Substitutions in a nanobody designed against L-rhamnose 1-epimerase

The target was L-rhamnose 1-epimerase from Pseudoruegeria sp. SK021.

Target sequence: MMRYGMIIGLHADKIDEYKALHAKVWPDVLAAISRNGVRNFTIFLREPENLLFGVFDYDGDDYAEAARRIDADPVTQQWYKVTEPCQKPLPSRSDGEWWSFMENVFHLD

Starting nanobody, numbered sequentially along the chain: QVQLVESGGGLVQAGDSLRLSCAASGRTSSRHAMGWFRQALGKEREFVAVISYSGILKYYTDSVKGRFTISRDNAKNTVYLQMNSLKPEDTAVYYCARGKKRRFFLYDKEEDYDYWGQGTQVTVSS

Folding the sequences together gives this model.
Amino acid sequence: MMRYGMIIGLHADKIDEYKALHAKVWPDVLAAISRNGVRNFTIFLREPENLLFGVFDYDGDDYAEAARRIDADPVTQQWYKVTEPCQKPLPSRSDGEWWSFMENVFHLD
Amino acid sequence: QVQLVESGGGLVQAGDSLRLSCAASGRTSSRHAMGWFRQALGKEREFVAVISYSGILKYYTDSVKGRFTISRDNAKNTVYLQMNSLKPEDTAVYYCARGKKRRFFLYDKEEDYDYWGQGTQVTVSS
């Protein structure tokens, strides 16, 4: 099982909207995430820097393929239409990465 | 203006390992994905592997999963393909390529890349 950490900015005037969306994530979005092997998915917000930190475990052998299946789901696409306007990708993001993935530098069970 | 130079190819026996390198030079202001393709004699060039600039996202064609590992060293502008448990079917010219700017990590076709190296020959004898 592999652990992933990712970071993205959040527009200051969208913080309340973003929190409200994530207080009750659409059930079919949760289902798409879960059936593609994503586990223990948590998003942290740091104000006043307005940075979101996502951490999750992946229970599979091909996360990039799982991400493609999640992204291709029509309900996920509709979800992105409401969440992406709130988000502010980092200037340093890698091509192909909306959220910026981070190196894992330490782990303790 | 971008140059990609592969190295590390050669003649080996089945079951052996090789490590290919791809050195990139030239100006860039973007954080490109990098990929490997291969072309066997008489066949079309096929996708092998791709890695994001962060190194976190990567995937492989099915026939090499578990045997090949893509990695990169951004300080050296170099991408690697570690090829273990080589088979005669892996015999090909191997090309590295630089990915185009994308929103999603979708790099399994030739048109997803804008610069290509000249290739390095890998020959696996039985």

All structures and binding outcomes here were computed, not measured.

1. Changing the binder's Tyr59 to His, in CDR2, was predicted to improve binding. The tyrosine had rested against target Ala64 and Arg68, with a hydrogen bond to the arginine. Histidine kept Ala64 and bonded to target Asp62 instead, so the smaller polar ring may have suited that acidic neighbor. Binder Phe105 also shifted its packing from target Gly96 to Ala64. This variant became the parent sequence.

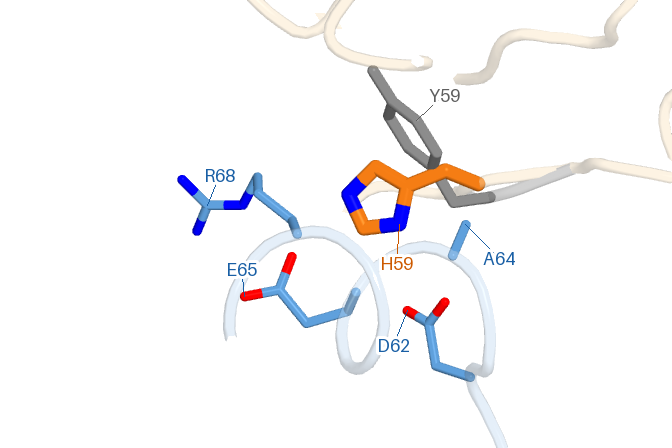
Tyr59 to His, with the old side chain gray, the new one orange, and target Asp62, Ala64, Glu65 and Arg68 blue. Only one of the repeated predictions is pictured each time, with dashes for its possible hydrogen bonds; the discussion ignores those that don't recur across predictions.

2. My read of the prediction for Arg103 to Lys, in CDR3: probably a gain in affinity. Both residues formed a salt bridge with target Glu84 and lay against Trp98. Lysine added packing against Glu84 and a backbone-to-backbone hydrogen bond with Trp98, while the backbone of binder Arg102 gained a bond to target Arg93. The slimmer cation perhaps let the loop settle without giving up its charge pair. It was carried forward.

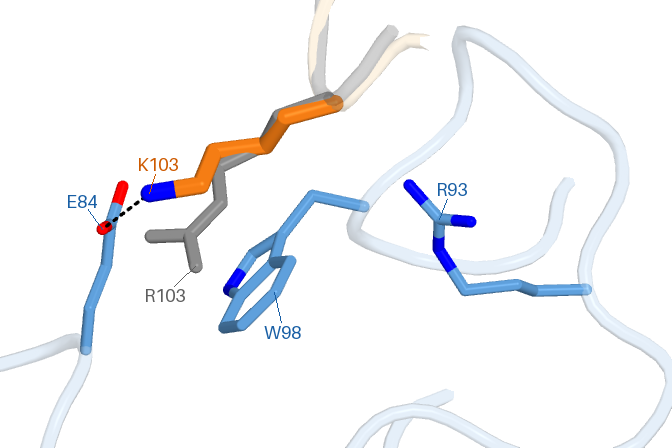
Arg103 to Lys, with target Glu84, Arg93 and Trp98.

3. Swapping Phe105 to Trp, in CDR3, left an about equally good binder in the model. The larger ring kept the contact with target Ala64 and added packing against Gly96, whose backbone bond persisted. Binder Phe104 gained contact with target Glu84, but binder Ser52 lost its packing against target Glu97, so the changes may have canceled out. The parent sequence stayed.

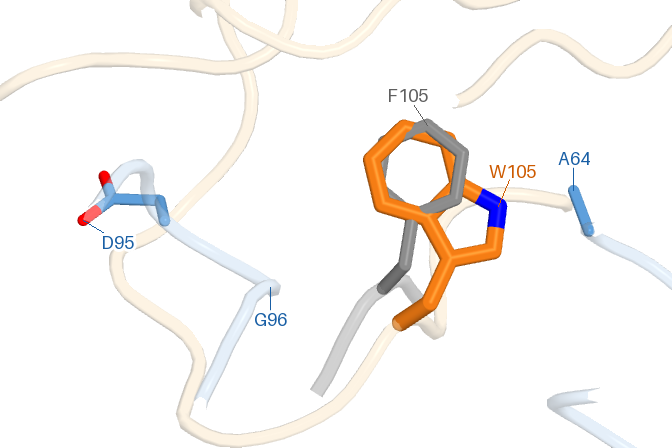
Phe105 to Trp, with target Ala64, Asp95 and Gly96.

4. The Leu106 to Ile variant, in CDR3, was expected to bind about as tightly as the parent sequence. Leucine had leaned on target Arg68, whereas isoleucine only grazed it, suggesting that this contact contributed little. The substitution was not kept.

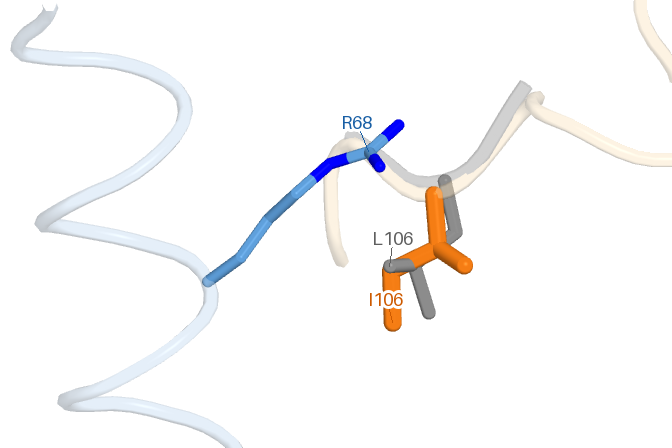
Leu106 to Ile, beside target Arg68.

5. Carrying Ile56 to Tyr, in CDR2, the modelled complex appeared less stable than with the parent sequence. Isoleucine had nestled against target Tyr4 and Phe101. Tyrosine kept Phe101, touched target Met102 and hydrogen-bonded to the target backbone at Met102 and Glu103, but gave up Tyr4. Binder Leu57 gained contact with target Ala64, while binder His59 lost target Glu65. The new polar bonds apparently could not replace a compact hydrophobic fit, and Ile56 stayed.

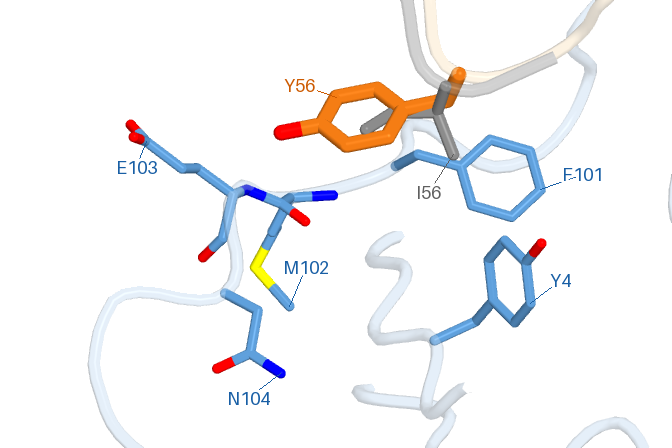
Ile56 to Tyr, with target Tyr4, Phe101, Met102 and Glu103.

6. When the binder took on Lys101 to Pro and Phe105 to Trp together, both in CDR3, the predicted result was improved binding. Lysine had lain against target Asp95, which proline hardly reached. Tryptophan again added packing against target Gly96, and binder Ser52 again lost its packing against target Glu97. This time, the backbone of binder Lys103 gained a hydrogen bond to target Arg93. Since Trp105 alone had been neutral, proline probably mattered, by itself or with tryptophan, perhaps by restricting the loop's shape. Both were carried forward.

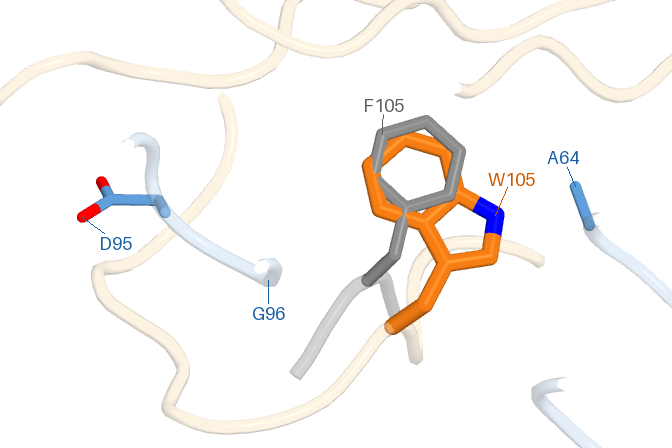
Phe105 to Trp in the paired variant, with target Ala64, Asp95 and Gly96.

7. I read Leu106 to Gln as a probable gain in computed affinity. Glutamine made only glancing contact with target Arg68, where leucine had packed. Isoleucine had loosened that contact too, without benefit, so the contacts did not explain the gain. Gln106 joined the parent sequence.

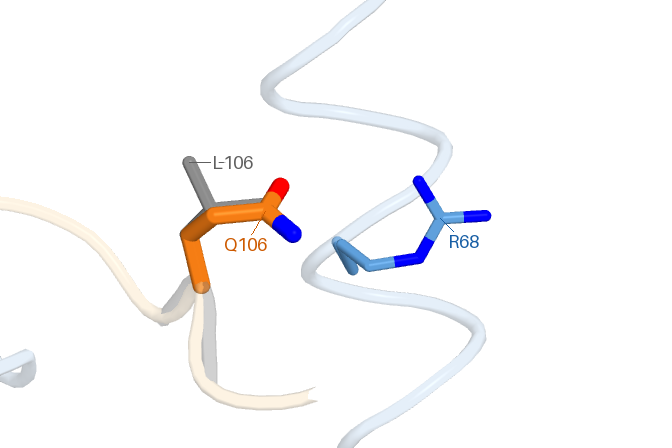
Leu106 to Gln, beside target Arg68.

8. Swapping Arg31 to Phe in CDR1 and Pro101 to Leu in CDR3 left a far weaker predicted binder. Arg31 had stretched along target Ser92, Arg93 and Ser94 and shared a backbone hydrogen bond with Asp95, which Pro101 just brushed. The variant could not be placed reliably on the target, so its contacts were unknown, and neither substitution could be singled out. Both were dropped.

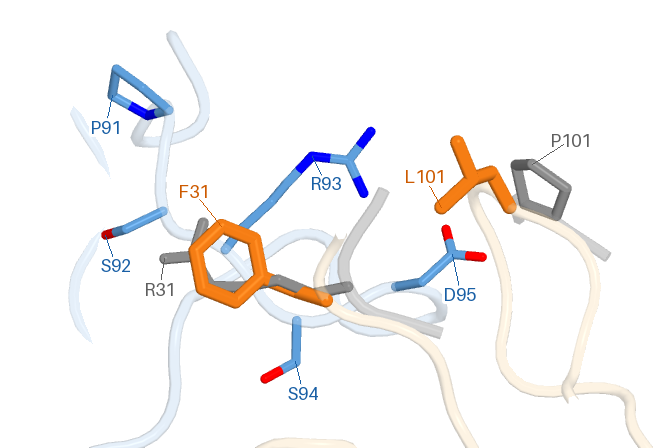
Arg31 to Phe and Pro101 to Leu, with target Pro91 through Asp95.

9. The Lys103 to Phe variant was expected to bind much more weakly than the parent sequence. Lysine had supplied the salt bridge to target Glu84, backbone bonds to Arg93 and Trp98, and packing against Trp98. No trustworthy binding geometry emerged for phenylalanine. Because both arginine and lysine had paired with Glu84, losing the positive charge was a plausible cause. Lys103 stayed.

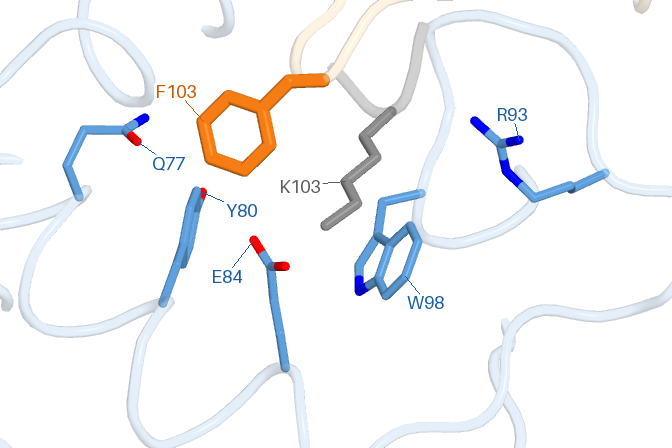
Lys103 to Phe, overlaid on the parent's pose, with target Tyr80, Glu84, Arg93 and Trp98.

10. With Arg31 to Asn, the modelled complex appeared about as stable as before. Arginine's packing along target Ser92 to Ser94 gave way to hydrogen bonds with the backbone of Ser92 and Arg93, and the backbone bond to Asp95 survived. A short polar side chain seemed able to hold this target loop by other means. The parent sequence was unchanged.

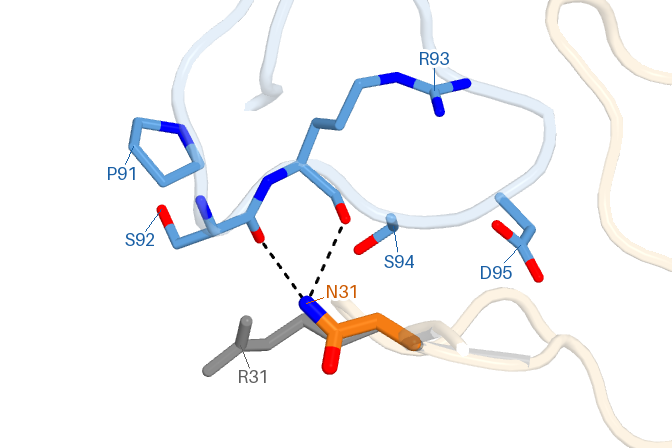
Arg31 to Asn, with target Pro91 through Asp95.

11. Taking Phe104 to Tyr, in CDR3, produced no real change in predicted binding. Both rings sat against target Asp71, Tyr80 and Glu84. Tyrosine added a hydrogen bond to Glu84 but lost contact with target Trp98, possibly an even trade. Phe104 was retained.

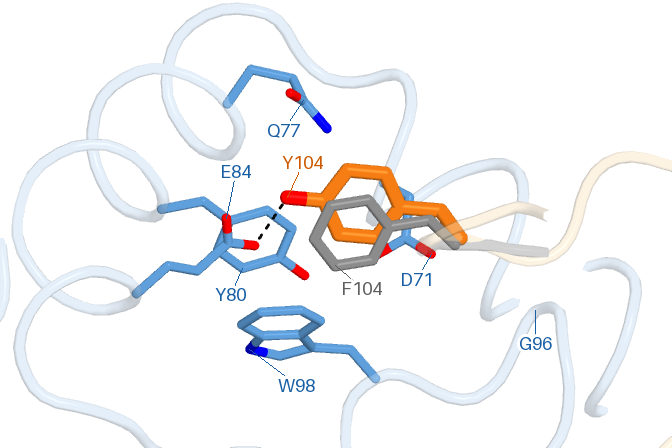
Phe104 to Tyr, with target Asp71, Tyr80, Glu84 and Trp98.

12. My read on Ala33 to Leu, in CDR1: probably a large loss in predicted affinity. Alanine had scarcely reached target Asp95; leucine pressed against it, and binder His32 gained a hydrogen bond to it. However, the backbone of binder Ser54 lost its bond to target Ser94. Hydrophobic bulk beside a carboxylate may have crowded this loop despite the added contacts. The variant was discarded.

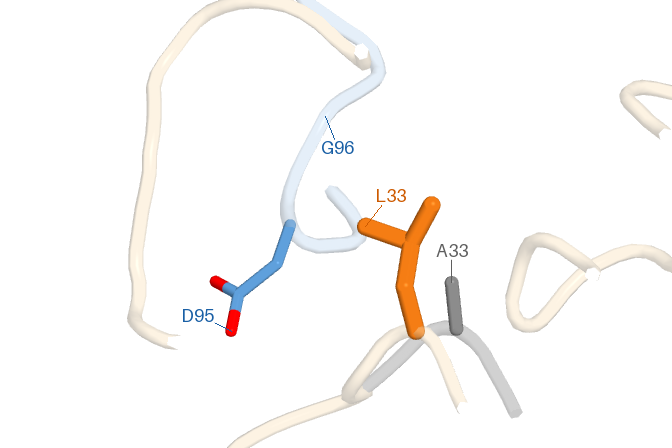
Ala33 to Leu, with target Asp95 and Gly96.

13. Exchanging Arg102 to Tyr, in CDR3, left the binder about equally good by prediction. Both residues used their backbone to hydrogen-bond with target Arg93 and Gly96, which probably explained why such different side chains were interchangeable. The parent sequence kept Arg102.

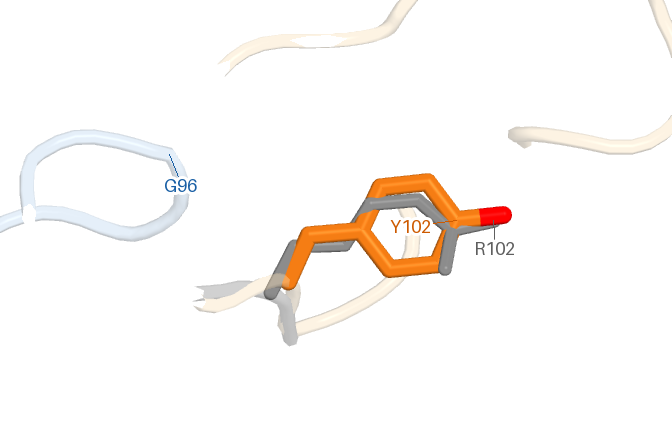
Arg102 to Tyr, beside target Gly96.

14. Compared with the parent sequence, the Pro101 to Arg variant was expected to bind more weakly. Arginine restored packing against target Asp95, but the backbone bond from binder Lys103 to target Arg93 disappeared. This resembled the earlier arrangement with Lys101, suggesting that loop shape mattered more here than a positive charge near the aspartate. Pro101 stayed.

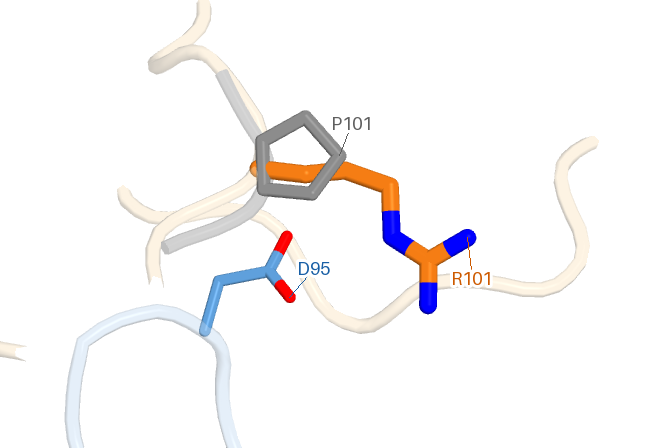
Pro101 to Arg, beside target Asp95.

15. Carrying Trp105 to Tyr and Tyr107 to Arg, both in CDR3, the computed complex appeared far less stable. Trp105 had covered target Ala64 and Gly96 and bonded to the Gly96 backbone, while Tyr107 had lightly touched target Asp95 and Gly96. The variant's placement was too uncertain to interpret, and neither substitution was tested alone. Neither was kept.

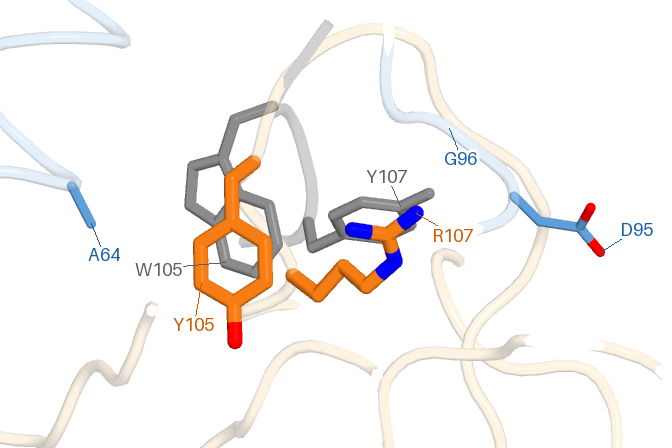
Trp105 to Tyr and Tyr107 to Arg, with target Ala64, Asp95 and Gly96.

16. When the binder took on Phe104 to Ile and Tyr107 to Phe, the predicted result was a large loss of binding. Isoleucine gave up the ring's contacts with target Asp71, Tyr80, Glu84 and Trp98 and merely skimmed Gly96. Binder Phe107 moved against target Asp95, and binder Trp105 against target Arg68. Hydrogen bonds vanished from binder His59 to target Asp62, and from binder Arg102 and Lys103 to target Arg93. Losing the ring at 104 might have unseated the loop, but the two substitutions were not separated. Both were rejected.

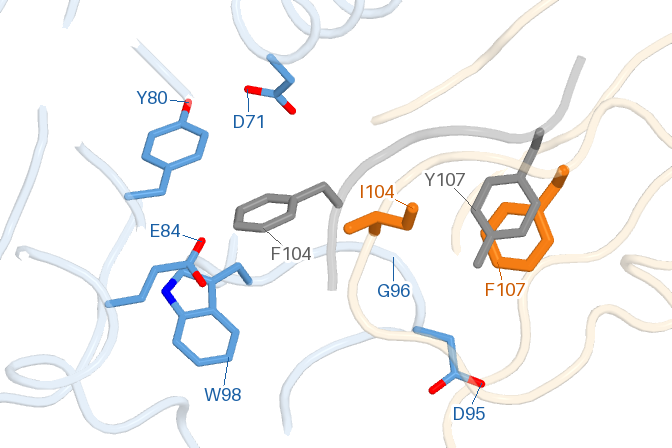
Phe104 to Ile and Tyr107 to Phe, with target Asp71, Tyr80, Glu84, Asp95 and Trp98.

The best design combined Tyr59 to His, Lys101 to Pro, Arg103 to Lys, Phe105 to Trp and Leu106 to Gln. It was predicted to bind far better than the start, with a confidently modelled interface.

Final sequence: QVQLVESGGGLVQAGDSLRLSCAASGRTSSRHAMGWFRQALGKEREFVAVISYSGILKHYTDSVKGRFTISRDNAKNTVYLQMNSLKPEDTAVYYCARGKPRKFWQYDKEEDYDYWGQGTQVTVSS

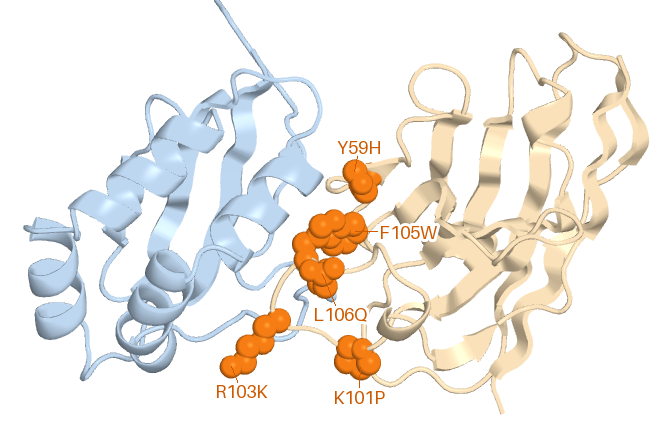
The final complex, with the target pale blue, the binder pale orange and the substituted side chains as orange spheres.

Overall, the predictions favored a binder that held the target loop from Ser92 to Trp98 through backbone hydrogen bonds from binder positions 31, 54, 102, 103 and 105. Binder Ser30, Ser52 and Ser54 added bonds to that loop's acidic Asp95 and Glu97. In CDR3, the favored residues were proline at 101, lysine at 103 facing target Glu84, an aromatic ring at 104, Phe or Trp at 105, and glutamine at 106. Elsewhere, the best design set aliphatic Ile56 and Leu57 against target Phe101, and His59 and framework Lys65 against target Asp62. Binder position 31 tolerated Asn, and 102 tolerated Tyr.

The predictions argued against extra bulk at binder position 33, tyrosine at 56, a long cation at 101, and an uncharged ring at 103. Changes at 107 also warranted caution, though they were only tested alongside other substitutions.